# Side-chain swaps in a nanobody against a plasmid stabilization protein

The target is a plasmid stabilization system protein from the Patescibacteria group, possibly one domain of a larger chain. Its binding site combines a helical surface with the edge of a neighbouring strand.

Target sequence: MQHFLSKQFEKSFSKLSRGVKSKAIGQLTIFVVDHMDVRLNNHSLAGKWSNYRSINITGNIRAIYIEVNENTARFVDIGSHPKLYG

The binder, a nanobody of 124 residues, starts as: QVQLVESGGGLVQAGDSLTLSCAASGRTSSIETMGWFRQHPGKEREFVASITWDGGDIYYADSVKGRFTISRDDVKNMVYLQMNSLKPEDTAVYYCAAAGFERDDGYVRLKLYWGQGTQVTVSS

Predicted complex (target, then binder):
Amino acid sequence: MQHFLSKQFEKSFSKLSRGVKSKAIGQLTIFVVDHMDVRLNNHSLAGKWSNYRSINITGNIRAIYIEVNENTARFVDIGSHPKLYG
Amino acid sequence: QVQLVESGGGLVQAGDSLTLSCAASGRTSSIETMGWFRQHPGKEREFVASITWDGGDIYYADSVKGRFTISRDDVKNMVYLQMNSLKPEDTAVYYCAAAGFERDDGYVRLKLYWGQGTQVTVSS
């Protein structure tokens, strides 16, 4: 699946610690190879984030994306669960 | 762009060790991470190990943790995979990979570069 990073994602990513950035790059690499890999815990979201999907970065950090078509994902933000919903 | 050349694959016995090497050339300044994936016959590529270029953070798949060691030589733009205590289930084509952020038409994405792969066969 092709993907793009939004400006909000880039801004949020830039504020992450070096270790979390490294894990995010690792998970994005897996996503590019197979976006449904079980290590991603890729799942749909509800409520405020309906039509969006989540992948895990760490136990507490998520990356949120929307499928702009069948083959393209736009990552819209990255952060902890409370920050993404707040 | 980035060119990746693997070496060091071959046929070994269970319990043996083997070292894979990957040389990166071209526009290597854009590399954020290098690593190794493997593909078992009839299966998708799976993650093995990676190392971030800047911070030296290292990650392993659970199936290889404690047996495989990834390392780098940033002067030579080389990445190594030391594989110890090899098992028949480690038999696969091993691919060197590099990842870097690329700006394309105003958008940023993580771009992957792949080597041609090197066969590792572990007989029992």
């Amino acid at each position: 699946m092709q993907h793009f990073l939004s400006k909000q994602f880039e801004k949020s990513f830039s504020k992450l610690s070096r270790g979390v950035k490294s894990k995010a790059i690792g998970q994005l690499t897996i996503f590019v190879v197979d976006h449904m890999d079980v290590r991603l815990n890729n799942h749909s979201l509800a409520g405020k984030w309906s039509n969006y999907r989540s992948i895990n970065i760490t136990g507490n950090i998520r990356a949120i994306y929307i499928e702009v078509n069948e083959n393209t994902a736009r990552f819209v933000d990255i952060g902890s669960h409370p920050k993404l919903y707040g | 762009q980035v060119q990746l050349v693997e070496s060091g694959g071959g046929l070994v016995q269970a319990g043996d060790s083997l070292t894979l090497s990957c040389a990166a050339s071209g526009r290597t300044s854009s590399i954020e991470t290098m690593g190794w994936f493997r593909q078992h016959p009839g299966k998708e590529r799976e993650f093995v190990a990676s190392i971030t270029w800047d911070g030296g953070d290292i990650y392993y798949a659970d199936s290889v943790k404690g047996r495989f060691t990834i390392s780098r030589d940033d002067v030579k733009n080389m990445v190594y995979l030391q594989m110890n205590s090899l098992k028949p289930e480690d038999t696969a084509v091993y691919y060197c990979a590099a990842a870097g952020f690329e700006r394309d038409d105003g958008y940023v994405r993580l771009k992957l570069y792949w080597g041609q792969g090197t066969q590792v066969t572990v007989s029992s």

Residues are numbered sequentially along each chain, not by an antibody scheme. At the start, the binder's CDR3 loop runs along target strand residues H3 to L5 and reaches the helices. CDR1 meets target I25, CDR2 lies against target S22 and K23, and the framework covers target T29, V33 and R39.

Nothing here is measured in a lab: both the structures and the verdicts come from computer prediction. Each round makes one or more swaps in the parent sequence, meaning the best binder so far, and is compared with it.

Round 1. G55I, in CDR2, is predicted to strengthen binding greatly. Glycine only grazes target R18, whereas isoleucine rests against both R18 and S22. The likely benefit is that a branched hydrocarbon covers surface that glycine leaves open, since even arginine has a nonpolar stem. I55 enters the parent sequence.

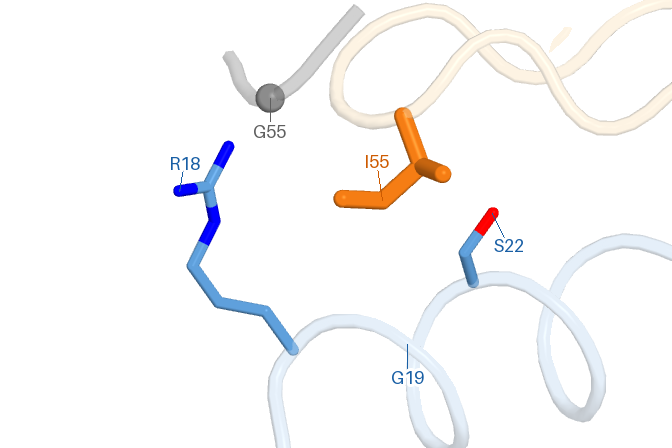
G55I beside target R18, G19 and S22, with the old residue in gray, the new one in orange and the target's residues in blue. In every panel, a dashed line is a polar contact in that particular model; the text follows the consensus of the predictions, so the two can differ.

Round 2. Together, the CDR2 swaps I55Y and Y59A are predicted to weaken binding. Tyrosine at 55 still meets target R18 and S22 and adds G19, but alanine at 59 gives up the contact with target G26. The hydrogen bond from binder T33 to target T29 also disappears. The cost could come from adding one ring or from removing the other, and neither swap is kept.

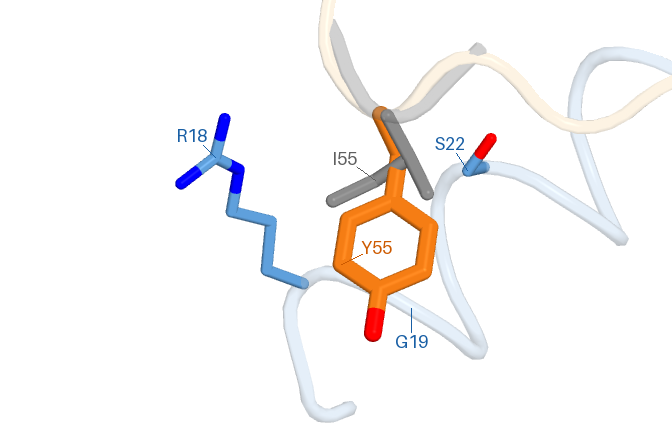
I55Y with target R18, G19 and S22.

Round 3. Pairing T52V in CDR2 with R109S in CDR3 impairs predicted binding. Valine has threonine's shape but no hydroxyl, so the hydrogen bond to target S22 becomes a simple contact, a plausible source of the loss. Serine at 109 stays against target H3. Elsewhere, binder F101 gains target L28, while binder T33 and F47 lose target T29 and I30, respectively. The blame cannot be assigned to one swap, and the parent sequence stands.

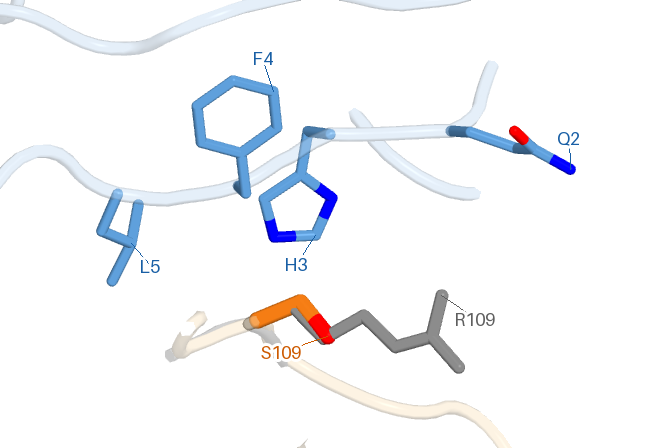
R109S alongside target Q2, H3, F4 and L5.

Round 4. T33A in CDR1 and D54E in CDR2 are predicted to improve binding. Alanine surrenders threonine's hydrogen bond to target T29 and only brushes that residue and I25. The longer glutamate preserves the salt bridge to target R18. These contacts do not explain the gain, though they suggest that the hydrogen bond from position 33 is dispensable. Both swaps are carried forward.

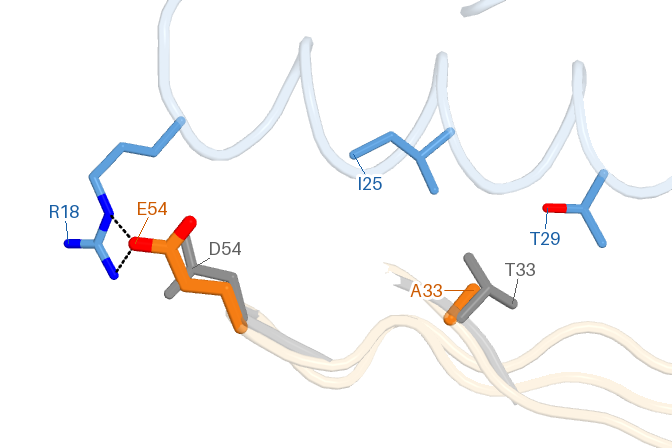
T33A and D54E with target R18, I25 and T29.

Round 5. With Y107G in CDR3, predicted binding is essentially unchanged. The tyrosine leans on target F4, which glycine scarcely reaches, but binder R109 now meets F4 and may compensate. Binder V108 loses its packing with target L5, and binder R103 is no longer near the like charge of target K7. The ring at 107 appears optional, but the parent sequence retains it.

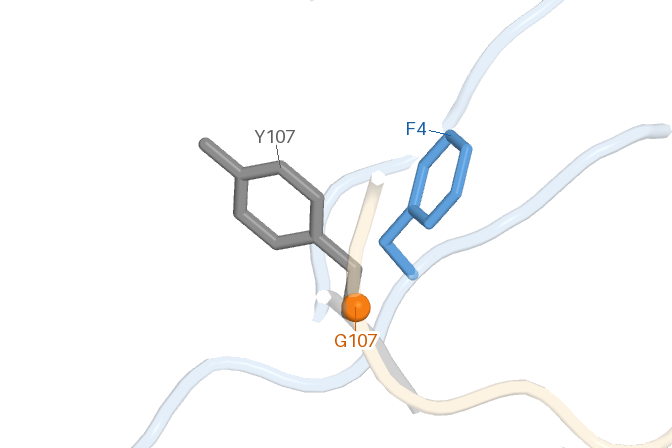
Y107G next to target F4.

Round 6. E54D in CDR2 and V108T in CDR3 leave predicted binding about level. Either acid at 54 forms the salt bridge to target R18. Threonine at 108 keeps the backbone hydrogen bond with target L5 and trades valine's packing against target L5 and E10 for a hydrogen bond to E10. Undoing D54E at no evident cost hints that T33A matters more in round 4, although V108T clouds the comparison. Neither swap is adopted.

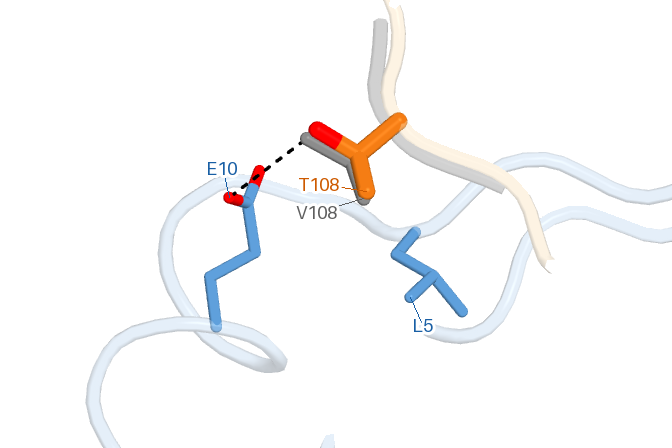
V108T with target L5 and E10.

Round 7. S30T, in CDR1, has no appreciable effect on predicted binding. Neither serine nor threonine makes lasting contact with the target, so the added methyl group presumably has nothing to cover. The parent sequence keeps S30.

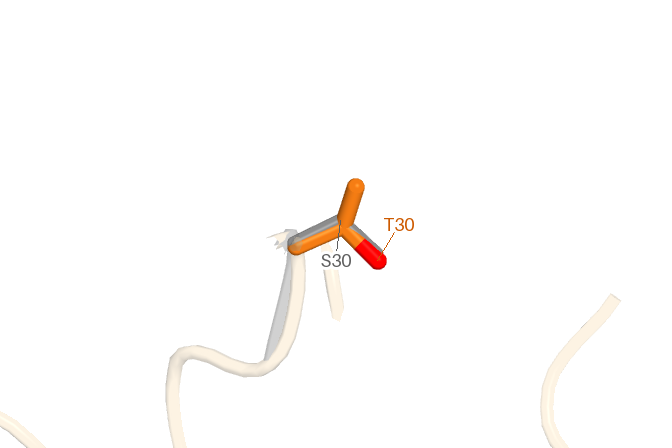
S30T, with no target residue near enough to be drawn.

Round 8. The CDR3 swaps R103K and L110F are predicted to impair binding. Lysine loses arginine's salt bridge to target E10 yet remains near target K7, leaving a likely repulsion without the offsetting attraction. Phenylalanine retains the backbone hydrogen bond to target H3 and the contacts with L28 and T29, and also presses against H3 and I25. Binder T52 reaches target I25 as well. The lost salt bridge may outweigh these additions, or the ring may fit poorly. Both swaps are dropped.

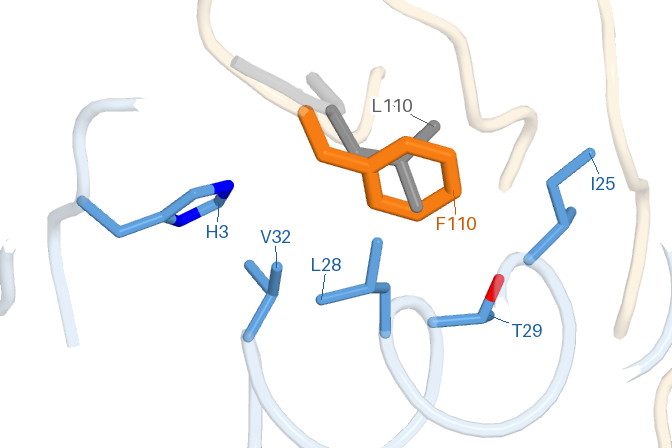
L110F among target H3, I25, L28, T29 and V32.

Round 9. Combining G106D and L112F in CDR3 is predicted to weaken binding sharply. Aspartate, like glycine, only skims target K7 and forms no salt bridge. Phenylalanine spreads over target T29, V32 and V33, where leucine meets just V32, and binder V108 loses its packing with target L5. A rigid ring may displace the loop, or the loop may need glycine's flexibility. The parent sequence stays as it is.

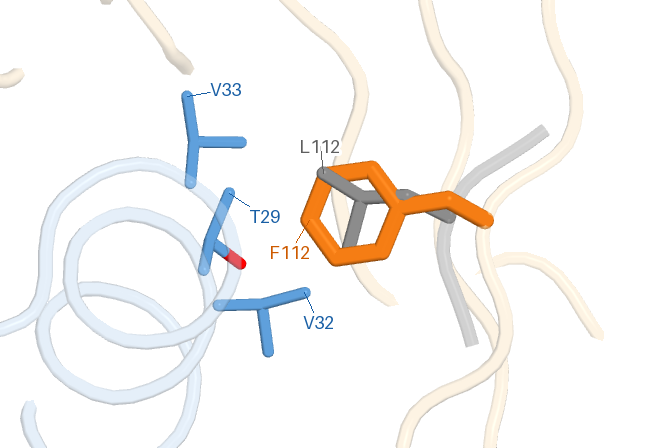
L112F with target T29, V32 and V33.

Round 10. A99L, Y107N, R109W and L110G, all in CDR3, bring a large drop in predicted binding. Leucine at 99 reaches target L28 and T29, asparagine stays on target F4, and tryptophan extends from target H3 to Q2, F4 and T72. Glycine at 110 still hydrogen bonds to target H3 through its backbone but abandons L28 and T29. Binder F101 also exchanges target F13 for L28. Removing the leucine from this largely nonpolar patch is a plausible cause, though it is not tested alone. None of the swaps is kept.

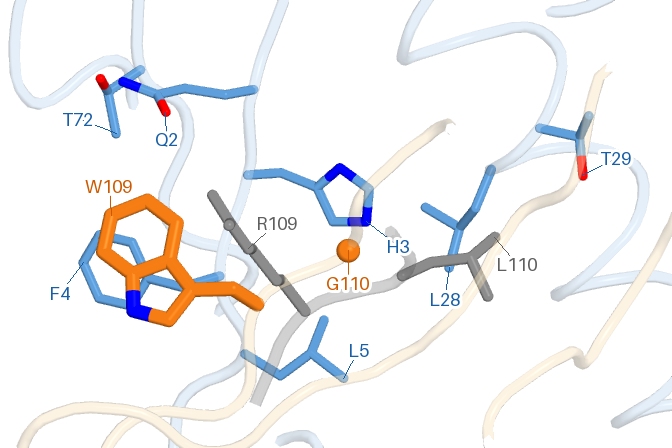
R109W and L110G with target Q2 to L5, L28, T29 and T72.

Round 11. On its own, I55N in CDR2 is predicted to weaken binding. Asparagine touches the same target residues as isoleucine, R18 and S22, so the difference probably lies in chemistry. An amide pays a price for leaving water, and here it gains no hydrogen bond to the target in return. Isoleucine stays.

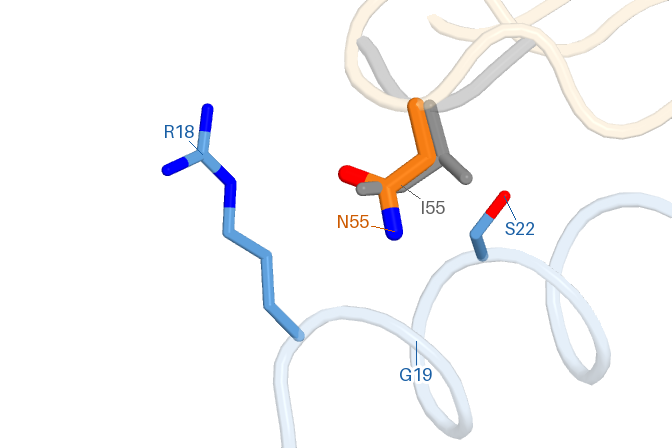
I55N beside target R18, G19 and S22.

Round 12. T52Y in CDR2 with L112W in CDR3 is predicted to impair binding severely. In the parent sequence, T52 hydrogen bonds to target S22 and L112 lies against target V32. The variant cannot be placed reliably on the target, so its contacts are unknown. Crowding by the large rings is a reasonable guess, and both are discarded.

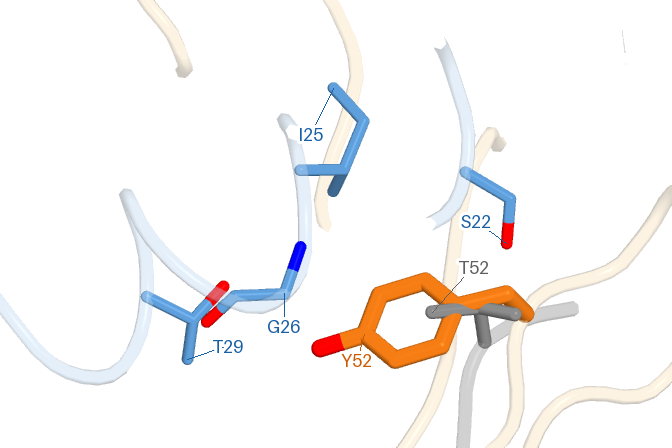
T52Y with target S22, I25, G26 and T29.

Round 13. Predicted binding holds steady with Y59F in CDR2 and Y107V in CDR3. Phenylalanine keeps the contact with target G26 and adds K23, which binder D57 now also lies against. Valine takes tyrosine's place on target F4. Neither the hydroxyl at 59 nor the ring at 107 seems essential, and the parent sequence is unchanged.

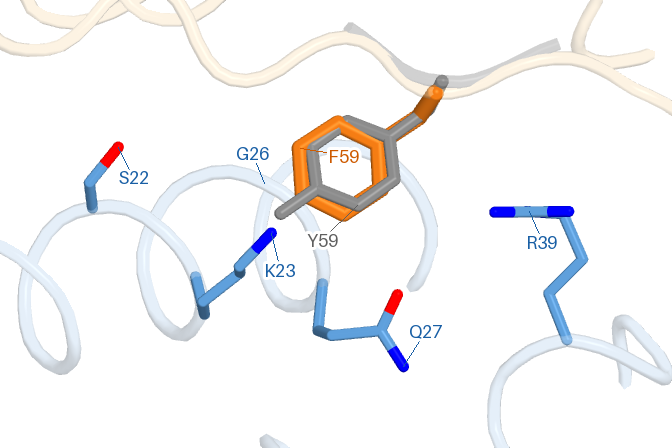
Y59F near target S22, K23, G26, Q27 and R39.

Round 14. E32R in CDR1, W53V in CDR2, and A99L and L112M in CDR3 are jointly predicted to strengthen binding. Position 32 remains on target I25, and 53 has no stable target contact before or after. Where alanine at 99 hardly reaches target T29, leucine meets L28, T29 and V32. Methionine at 112 keeps target V32 and adds T29. Nearby, binder L110 gains a backbone-to-backbone hydrogen bond with target H3, and binder R109 moves from H3 to F4. Target I25 loses binder F101 but gains binder T52, and the backbone hydrogen bond from binder Y60 to target R39 is lost. Fuller nonpolar coverage of the helix may explain the gain, but no single swap can claim it. All four enter the parent sequence.

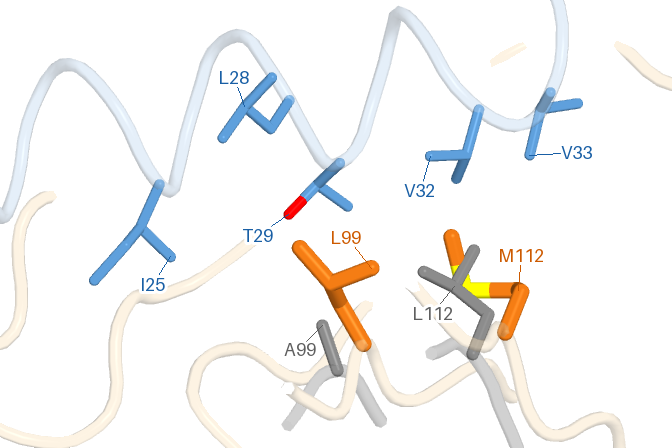
L112M and A99L with target I25, L28, T29, V32 and V33.

Round 15. R32M in CDR1 and E54Y in CDR2 weaken predicted binding. Methionine sits on target I25 just as arginine does. Tyrosine lies against target R18 and K21 but lacks the charge for glutamate's salt bridge to R18. That loss is the most visible explanation, though the swap at 32 may contribute. The parent sequence keeps R32 and E54.

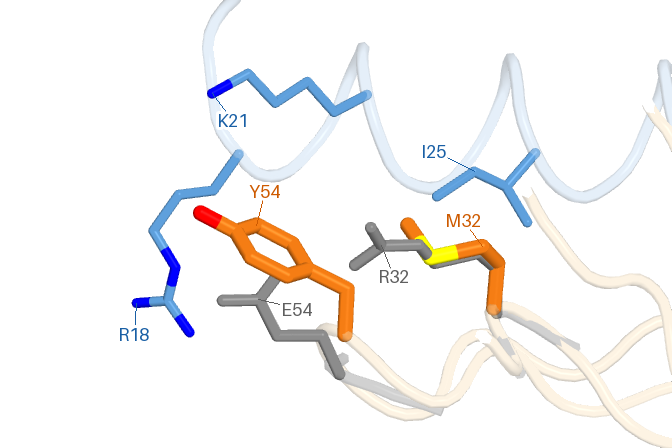
E54Y and R32M with target R18, K21 and I25.

Round 16. Making Y107W and M112L in CDR3 is predicted to impair binding. Tryptophan settles on target F4, which the tyrosine now only grazes, while leucine holds target V32 but loses T29. Since position 107 tolerates glycine and valine in earlier rounds, suspicion falls on the loss of methionine, although a bulky tryptophan could carry its own cost. Neither swap is retained.

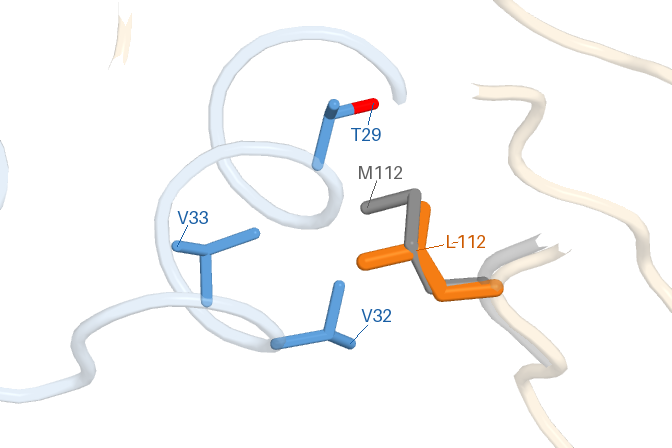
M112L beside target T29, V32 and V33.

Round 17. Y59E in CDR2 and G106Q in CDR3 make little difference to predicted binding. Glutamate exchanges the contact with target G26 for a salt bridge to target R39, perhaps an even trade. Glutamine, like glycine, stays at the fringe of target K7 and E10, which argues against a strict need for glycine in round 9. Binder F37 and D57 gain contacts with target T29 and K23, respectively. The swaps are not carried forward.

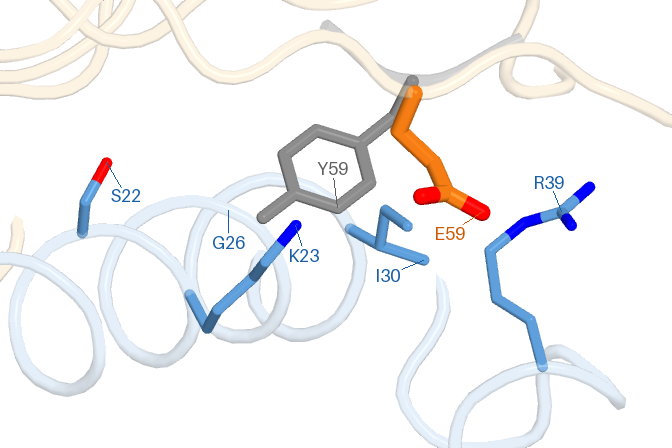
Y59E with target S22, K23, G26, I30 and R39.

The best design is the parent sequence established in round 14, carrying E32R, T33A, W53V, D54E, G55I, A99L and L112M. It is predicted to bind far more strongly than the starting nanobody, and its interface is modelled with confidence.

Final sequence: QVQLVESGGGLVQAGDSLTLSCAASGRTSSIRAMGWFRQHPGKEREFVASITVEIGDIYYADSVKGRFTISRDDVKNMVYLQMNSLKPEDTAVYYCAALGFERDDGYVRLKMYWGQGTQVTVSS

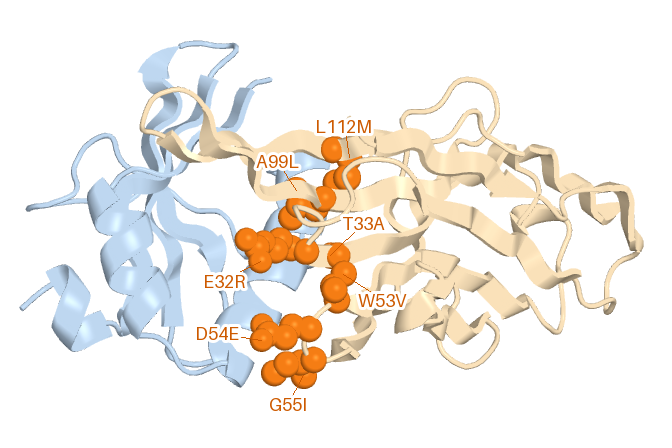
The final complex, with the target in pale blue, the binder in pale orange and the side chains that differ from the start as orange spheres.

Against this target, the predictions favor nonpolar, nonaromatic side chains over the helical patch at target L28, T29 and V32, supplied by binder L99, L110 and M112. Binder rings surround them: F101 on target L5 and F13, F37 and W114 on target V33, and F47 on target I30 and R39, though none of these is varied. The backbones of binder V108 and L110 pair with the target strand at L5 and H3.

Around target R18 and S22, the clearest preference is for a hydrophobic isoleucine at binder position 55. Combined swaps also point to an acid of either length at 54 for target R18, a small hydrogen-bonding residue at 52 for target S22, and arginine at 103 for target E10. Binder positions 30, 59, 106 and 107 each tolerate some change.

The predictions disfavor glycine or asparagine at binder position 55. Less certainly, because the swaps come in groups, they disfavor aromatic rings at 52 or 112, removal of the side chain at 110, and loss of the salt bridges to target R18 and E10. Touching more of the target is no guarantee of better predicted binding, so a side chain is best judged by how its shape and chemistry suit the surface it meets.